The starting design is an antibody Fv modelled against a YozE SAM-like domain-containing protein.

Target sequence: MNFYNYMMKNHLNEKSPRGDLARDMKEDRDFPKNKTGKFKGWKRLIKNYLESQGACYDCMMTFEEAWKEYENCERKRLNLPLLKE

Starting design: VH: EVQLVQSGAEVKKPGESLKISCKGSGYTFANYYHGWVRQMPGKGLEWMGDINALDSSIYYSEKFKVQVTISADKSISTAYLQWSSLKASDTAMYYCAREEPFGTIGLDYWGQGTLVTVSS VL: DIVMTQTPLSLSVTPGQPASISCRSSQSLVDSDGKSSLHWYLQKPGQSPQLLIYEASNRFEGVPDRFSGSGSGTDFTLKISRVEAEDVGVYYCMQNLQIHYTFGQGTKVEIK

The predicted pose of the binder on its target:
Amino acid sequence: MNFYNYMMKNHLNEKSPRGDLARDMKEDRDFPKNKTGKFKGWKRLIKNYLESQGACYDCMMTFEEAWKEYENCERKRLNLPLLKE
Amino acid sequence: EVQLVQSGAEVKKPGESLKISCKGSGYTFANYYHGWVRQMPGKGLEWMGDINALDSSIYYSEKFKVQVTISADKSISTAYLQWSSLKASDTAMYYCAREEPFGTIGLDYWGQGTLVTVSS
Amino acid sequence: DIVMTQTPLSLSVTPGQPASISCRSSQSLVDSDGKSSLHWYLQKPGQSPQLLIYEASNRFEGVPDRFSGSGSGTDFTLKISRVEAEDVGVYYCMQNLQIHYTFGQGTKVEIK
Repeated sequence: MNFYNYMMKNHLNEKSPRGDLARDMKEDRDFPKNKTGKFKGWKRLIKNYLESQGACYDCMMTFEEAWKEYENCERKRLNLPLLKE
Repeated sequence: EVQLVQSGAEVKKPGESLKISCKGSGYTFANYYHGWVRQMPGKGLEWMGDINALDSSIYYSEKFKVQVTISADKSISTAYLQWSSLKASDTAMYYCAREEPFGTIGLDYWGQGTLVTVSS
Repeated sequence: DIVMTQTPLSLSVTPGQPASISCRSSQSLVDSDGKSSLHWYLQKPGQSPQLLIYEASNRFEGVPDRFSGSGSGTDFTLKISRVEAEDVGVYYCMQNLQIHYTFGQGTKVEIK
């Protein structure tokens, strides 16, 4: 599951900064979705995109936290090695 | 136990085709990238490319992208490296290795290698 | 491409003594999470490479604690606190920050 679909499924209706990010992503027609690339490259692409759109420090922190959660969930779902916190 | 078992050594002539294999076991094959690394005799390691089983994309090193084909058959947990026309300069050891899709750990488990010898 | 340069290319070590291997990248390996996409491998004679250290400083499972990695950005070091006979072989650094992975040229470690 890519990050966009993860946020739509899990946080779109959430009353929180993550929910605000998910709703902003949904309303942004140019938000990067389902692009080719390694998962590592995806994080960098989305981070650069958010910065290019003028995302504030708090929005960028929310993204970093949401990505960490997404990665942990995907590691569990796919039975991948879990990393130290 | 994670294992990558490669097909046996090959002795070939220039112009012949070849397809070598790498079978993964002890993990869900489809959840990992599988890559190929060349080691020419007495030389270092060169990454050739990999296949992303999660989104079915293939990434090649620019040096190798017109020389080899990387593929996989998820139903038998096997990755492949293939030449349509071997050259003497393809003589090398070829390793497969897996990588978890986030790329944090790198190439964590490797096959035993397949020696390919191409000579007249 | 990111060029990875190892020094020294060859190292002779007395058993039980420390060894240190340097890896320098042509550009920063720091990813968006602040961690460096730099990994260390050992290829023992006649064997396939094996992962020792990932993300500059994390020991992979089963790797003895005499191996340690340090550094960030462009300068990285692998240290062996007490070299043993089983540690002989060629050590490689590798970056996976970019889609095209690159290895250092290798450092051959021998017992003298």

Residues are numbered sequentially along each chain, not by an antibody scheme. Every structure and outcome here comes from prediction rather than measurement.

Heavy-chain Phe102, in CDR-H3, sits among target Phe39, Tyr70, Glu71, Glu74, Arg75 and Leu80, while CDR-H1 rests against target Leu78 and Leu80. The target's loop residue Lys38 forms salt bridges with heavy-chain Asp50 and Glu99, touches heavy-chain Tyr33 and Tyr59, and hydrogen-bonds to light-chain Tyr101. The light chain also faces a basic helical stretch of the target carrying Lys40, Arg44 and Lys47. Each step makes one mutation in the template, the best design so far.

## Step 1: light-chain L97D

L97D, in CDR-L3, is predicted to improve binding. The leucine reaches target Arg44 only through a backbone hydrogen bond. Aspartate keeps that bond and adds a salt bridge, a plausible gain against such a basic helix. Elsewhere, light-chain Ser32 gains a hydrogen bond to target Glu64, and heavy-chain Glu99 loses its salt bridge to target Lys38. The mutation joins the template.

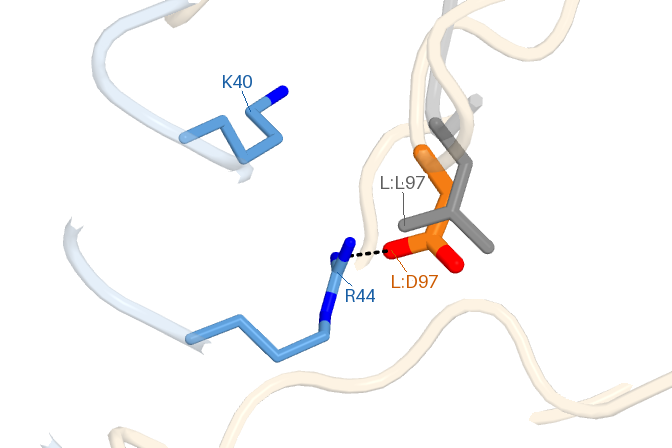
Light-chain L97D, with the old side chain in gray, the new one in orange, and target Lys40 and Arg44 in blue. The close-ups each come from a single predicted structure, whose polar contacts are dashed; the text goes by what most predictions agree on, which may be fewer bonds.

## Step 2: heavy-chain F102H

With F102H, predicted affinity decreases sharply. Phenylalanine lies against target Phe39, Leu80 and the helix bearing Glu71, Glu74 and Arg75. Histidine is smaller and more polar, so it may fill this site poorly, but the model cannot place the variant reliably and its contacts are unknown. The template keeps phenylalanine.

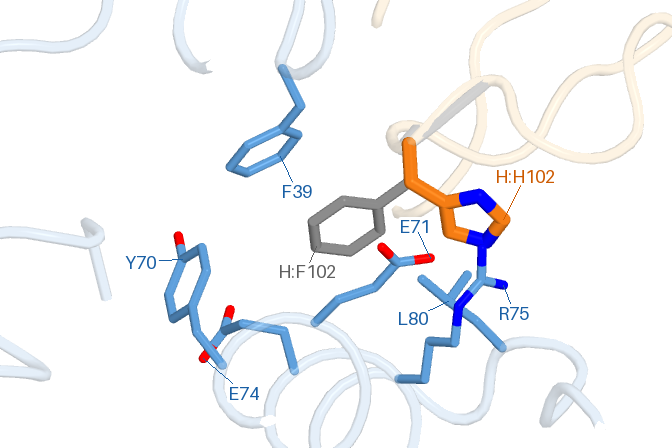
Heavy-chain F102H laid onto the earlier design's pose, among target Phe39, Tyr70, Glu71, Glu74, Arg75 and Leu80.

## Step 3: light-chain S32R

S32R, in CDR-L1, comes out behind in the prediction. Serine touches target Lys47 and hydrogen-bonds to Glu64, whereas arginine only grazes them. Light-chain Asp33 also loses a salt bridge to target Lys43. The long side chain seems unable to reproduce serine's close polar contact, and it is not kept.

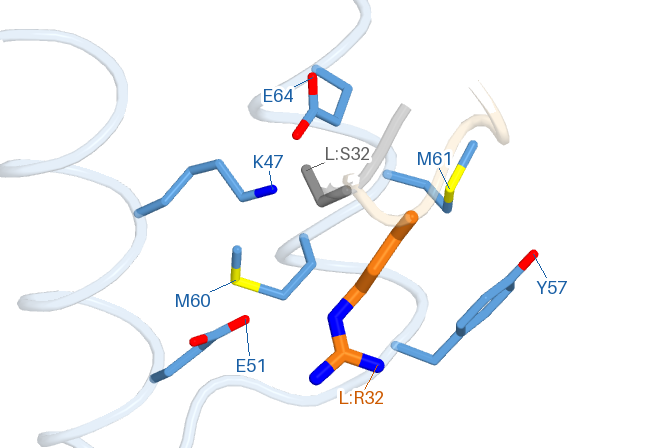
Light-chain S32R near target Lys47, Met60, Met61 and Glu64.

## Step 4: heavy-chain N31A

N31A, in CDR-H1, leaves predicted affinity about the same. Alanine gives up asparagine's hydrogen bond to the backbone of target Leu78 but still rests against that residue. The bond apparently contributes little, as is common where water can substitute. The template is unchanged.

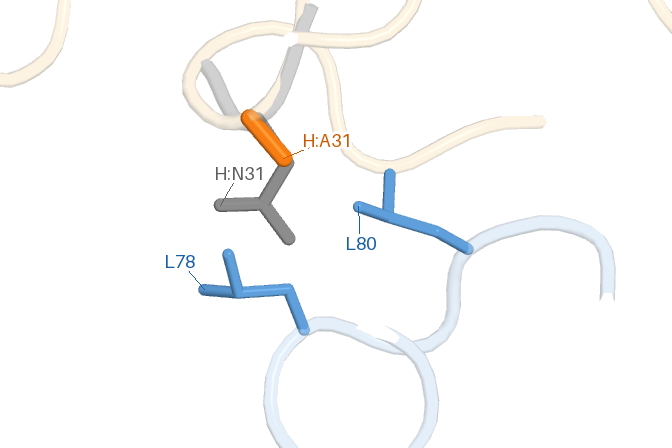
Heavy-chain N31A beside target Leu78 and Leu80.

## Step 5: light-chain Y101K

Y101K, in CDR-L3, is predicted to impair binding severely. Tyrosine's hydrogen bond to target Lys38 gives way to a positive charge close to that same lysine, making repulsion a likely cause. Light-chain Asn96 also loses its hydrogen bond to target Lys40. Tyrosine stays.

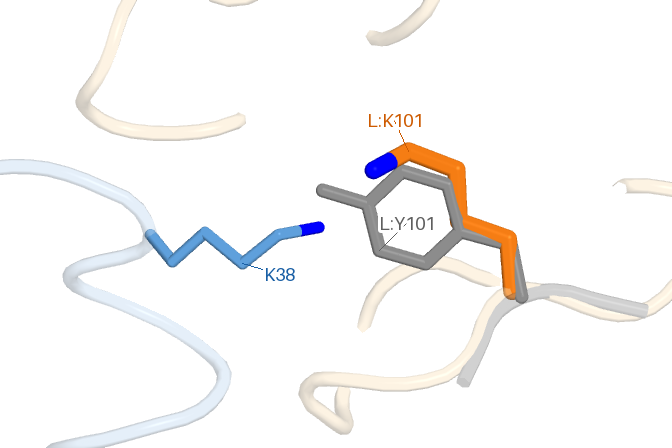
Light-chain Y101K beside target Lys38, with the old binder laid onto the new pose.

## Step 6: light-chain S32I

The S32I variant is much less likely to bind, by the model. Isoleucine still contacts target Lys47 and now reaches Met60, but its side chain cannot hydrogen-bond to target Glu64. The added nonpolar contact appears a poor trade for a small hydroxyl group, and the mutation is dropped.

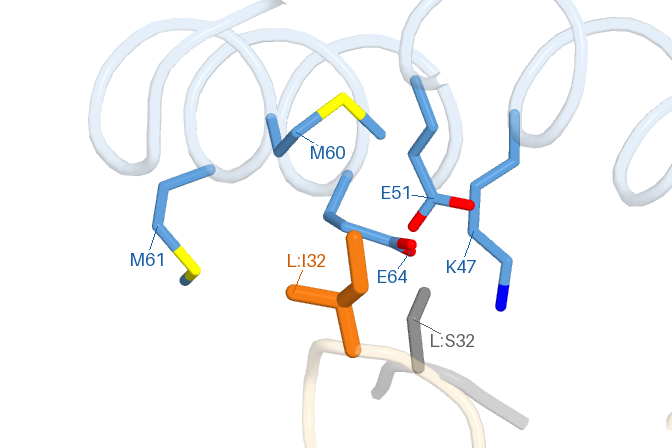
Light-chain S32I with target Lys47, Glu51, Met60, Met61 and Glu64.

## Step 7: heavy-chain D50Y

For D50Y, in CDR-H2, the predicted effect is strongly negative. Aspartate forms a salt bridge with target Lys38, while tyrosine merely lies against it. With heavy-chain Glu99 already disengaged, the lysine is probably left without a countercharge. The template retains aspartate.

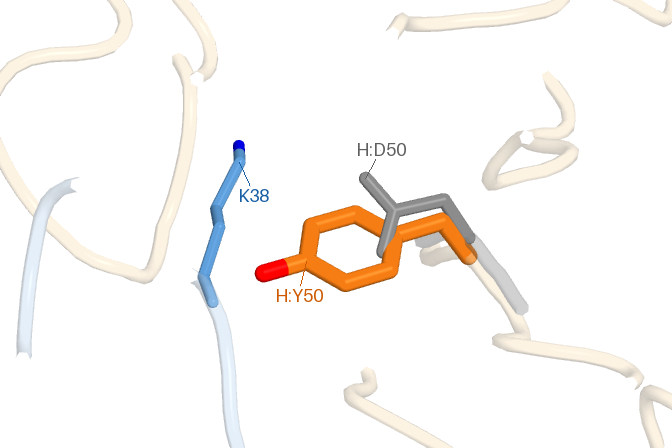
Heavy-chain D50Y next to target Lys38.

## Step 8: light-chain S32K

S32K is predicted to impair binding. Serine's contacts with target Lys47 and Glu64 disappear, and the new lysine only brushes target Lys43. As with arginine, light-chain Asp33 loses its salt bridge. A nearby glutamate evidently does not guarantee a partner for an added positive charge. Serine remains.

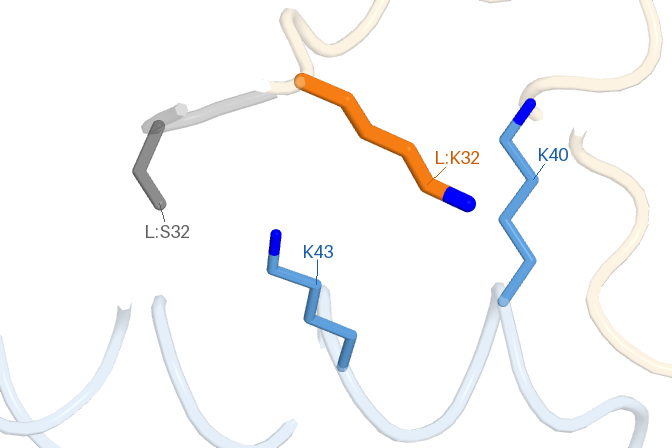
Light-chain S32K near target Lys40 and Lys43, with the old binder laid onto the new pose.

## Step 9: heavy-chain Y59S

With Y59S, in CDR-H2, predicted affinity decreases. The tyrosine ring covers target Gly37 and Lys38, whereas serine makes no lasting contact. Heavy-chain Tyr33 picks up hydrogen bonds to the backbone of those residues, but these seem not to compensate for the missing ring. The mutation is set aside.

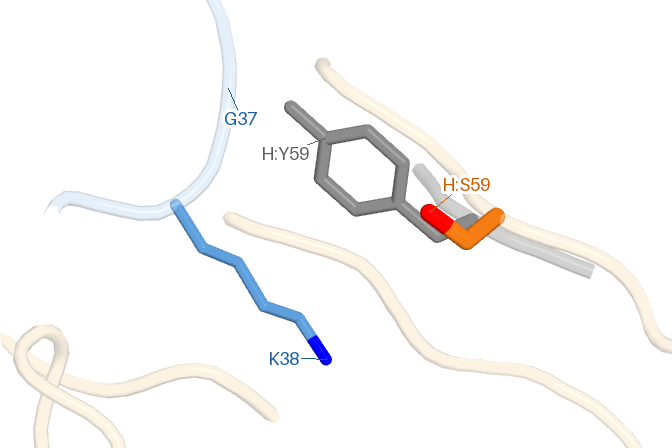
Heavy-chain Y59S beside target Gly37 and Lys38.

## Step 10: light-chain D31E

D31E, in CDR-L1, comes out roughly level in the prediction. In the current template the aspartate forms a salt bridge with target Lys43, while the longer glutamate finds no steady partner. That bridge may matter little, or a new hydrogen bond from the backbone of light-chain Ile99 to target Lys38 may offset its loss. Aspartate is retained.

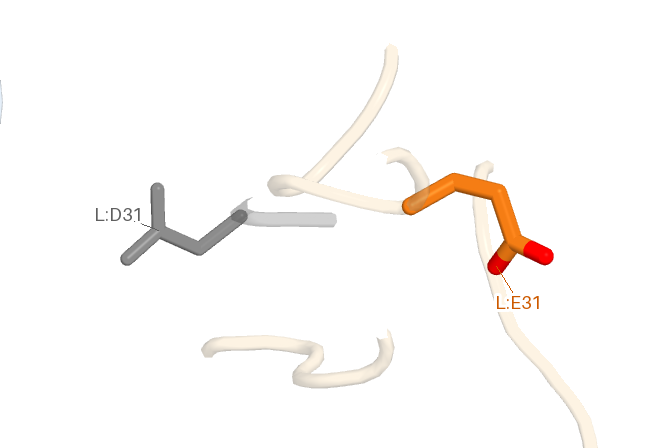
Light-chain D31E, with the old binder laid onto the new pose and no target residue close enough to draw.

## Step 11: heavy-chain N31Y

N31Y comes out ahead in the prediction. Like alanine, tyrosine loses the hydrogen bond to the backbone of target Leu78 while staying in contact, but it also reaches target Leu82. An aromatic ring plausibly suits these nonpolar side chains.

The pose shifts too, which may contribute. Heavy-chain Tyr33 and Asp55 gain hydrogen bonds to the backbone of target Thr36, while heavy-chain Tyr32 leaves target Leu80 and Pro81. The template now carries this mutation alongside light-chain L97D.

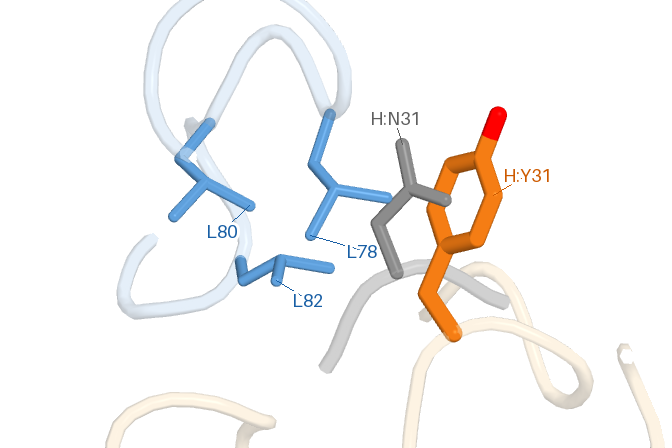
Heavy-chain N31Y with target Leu78, Leu80 and Leu82.

## Step 12: light-chain S32Q

The predicted effect of S32Q is strongly negative. In the updated template, serine hydrogen-bonds to target Lys43 and Glu64. Glutamine leans against Glu64 and makes neither bond. Since glutamine is also polar and uncharged, this suggests that serine's short reach matters as well as its polarity. The template keeps serine.

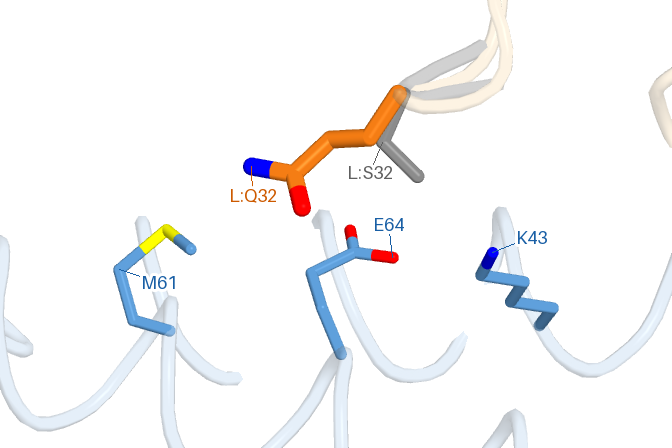
Light-chain S32Q near target Lys43, Met61 and Glu64.

## Step 13: heavy-chain S57Y

S57Y, in CDR-H2, makes the design far less likely to bind, by the model. Serine sits against Lys35 in a target loop. There may be too little room for a ring, but the variant has no dependable placement, so contacts cannot confirm this. It is not carried forward.

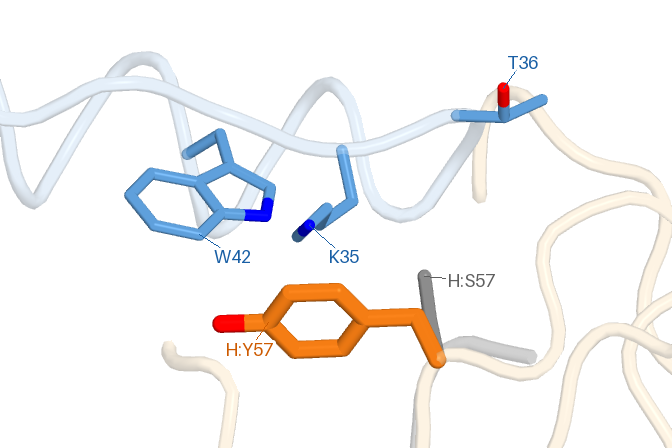
Heavy-chain S57Y laid onto the earlier design's pose, near target Lys35, Thr36 and Trp42.

## Step 14: heavy-chain F102P

F102P falls far behind in the prediction. Phenylalanine's contacts with target Phe39, Glu71, Glu74, Arg75 and Leu78 are lost. The binder adopts a different pose, in which proline touches target Gly37 and its backbone hydrogen-bonds to Lys38. Removing the ring probably removes an anchor, and proline may also distort CDR-H3. The template stands.

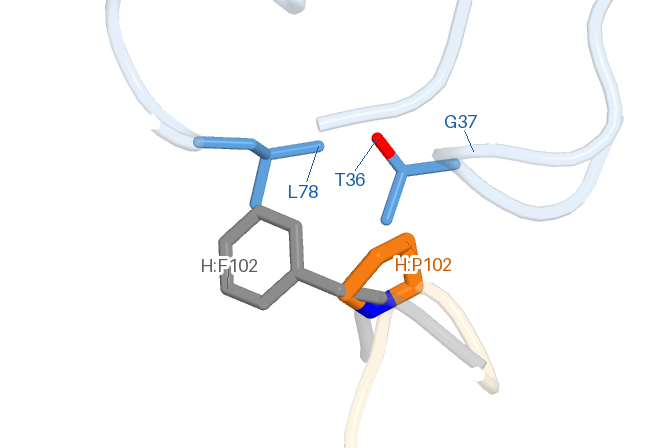
Heavy-chain F102P near target Thr36, Gly37 and Leu78, with the old binder laid onto the new pose.

## Step 15: heavy-chain D50W

With D50W, predicted affinity decreases steeply. Tryptophan contacts target Gly37, and the salt bridge to target Lys38 is gone. The pose shifts, and heavy-chain Tyr33 and Asp55 lose their hydrogen bonds to target Thr36. As with tyrosine, aromatic bulk seems no substitute for a compact negative charge, so aspartate stays.

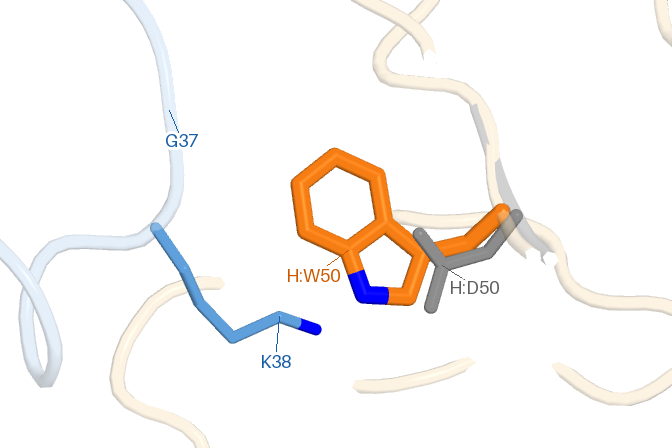
Heavy-chain D50W beside target Gly37 and Lys38, with the old binder laid onto the new pose.

## Step 16: heavy-chain Y31R

Y31R is predicted to impair binding greatly. Arginine touches target Leu78 and hydrogen-bonds to its backbone, as asparagine does, but loses target Leu82. The pose shifts, and the hydrogen bonds to target Thr36 again disappear. Spanning the leucines, and the pose that accompanies it, appears to count for more than the restored bond. Tyrosine is kept.

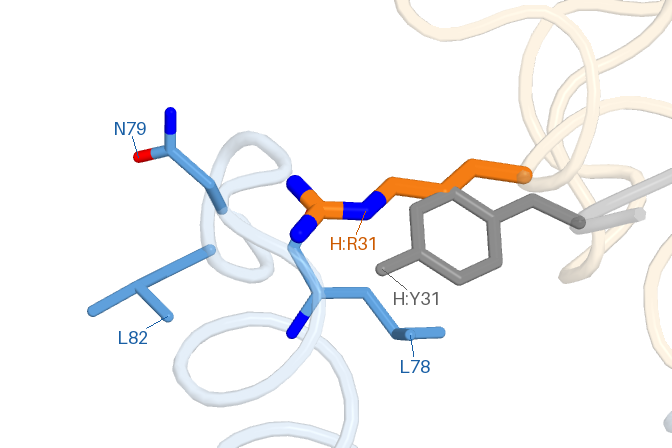
Heavy-chain Y31R with target Leu78, Asn79 and Leu82.

## Step 17: heavy-chain F102I

The F102I variant is less likely to bind, by the model. Isoleucine keeps contact with target Phe39, Glu71 and Arg75 but misses Glu74 and Leu78. In the shifted pose, heavy-chain Glu100 gains a salt bridge to target Arg75, while hydrogen bonds to the backbone of target Thr36 are lost. A smaller hydrophobic side chain seems to replace the ring only in part, and the mutation is rejected.

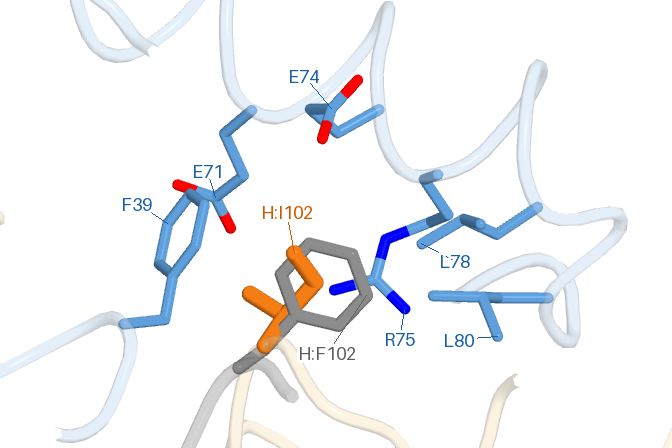
Heavy-chain F102I among target Phe39, Glu71, Glu74, Arg75, Leu78 and Leu80.

## The resulting design

The best design combines light-chain L97D with heavy-chain N31Y. It comes out far ahead of the starting design in the prediction, and its interface is modelled with confidence.

Final design: VH: EVQLVQSGAEVKKPGESLKISCKGSGYTFAYYYHGWVRQMPGKGLEWMGDINALDSSIYYSEKFKVQVTISADKSISTAYLQWSSLKASDTAMYYCAREEPFGTIGLDYWGQGTLVTVSS VL: DIVMTQTPLSLSVTPGQPASISCRSSQSLVDSDGKSSLHWYLQKPGQSPQLLIYEASNRFEGVPDRFSGSGSGTDFTLKISRVEAEDVGVYYCMQNDQIHYTFGQGTKVEIK

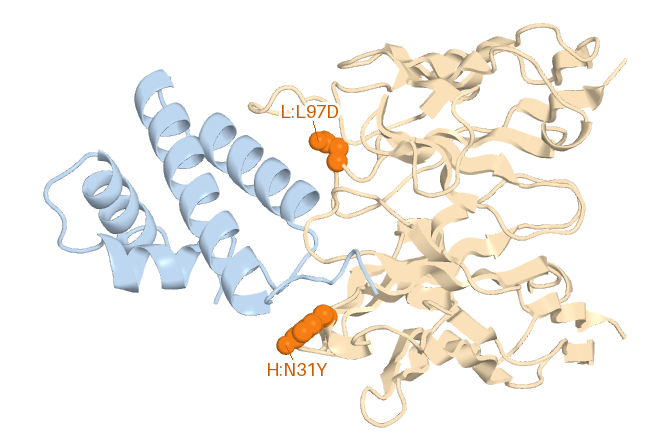
The whole final complex, with the target in pale blue, the binder in pale orange, and the side chains from light-chain L97D and heavy-chain N31Y as orange spheres.

## What this target wants from a binder

Around target Phe39 and the nearby leucines, the predictions favor large aromatic side chains. Heavy-chain Phe102 spans Phe39 and the target helix from Glu71 to Leu78; isoleucine falls behind there, and histidine and proline far behind. At heavy-chain position 31, tyrosine against target Leu78 and Leu82 is preferred to side chains that hydrogen-bond to the Leu78 backbone.

Around target Lys38, they favor a countercharge from heavy-chain Asp50, a hydrogen bond from light-chain Tyr101 and a covering ring from heavy-chain Tyr59. Along the basic helix, they favor an acidic residue at light-chain position 97 to pair with target Arg44, and a small polar serine at light-chain position 32 to link target Lys43 and Glu64.

The changes to avoid, by the model, are a positive charge beside target Lys38, bulky aromatics at heavy-chain positions 50 and 57, and larger side chains at light-chain position 32, whether basic, polar or hydrophobic. A new contact is also worth weighing against what it displaces, since several variants that gain one but lose the hydrogen bonds to the backbone of target Thr36 come out behind in the prediction.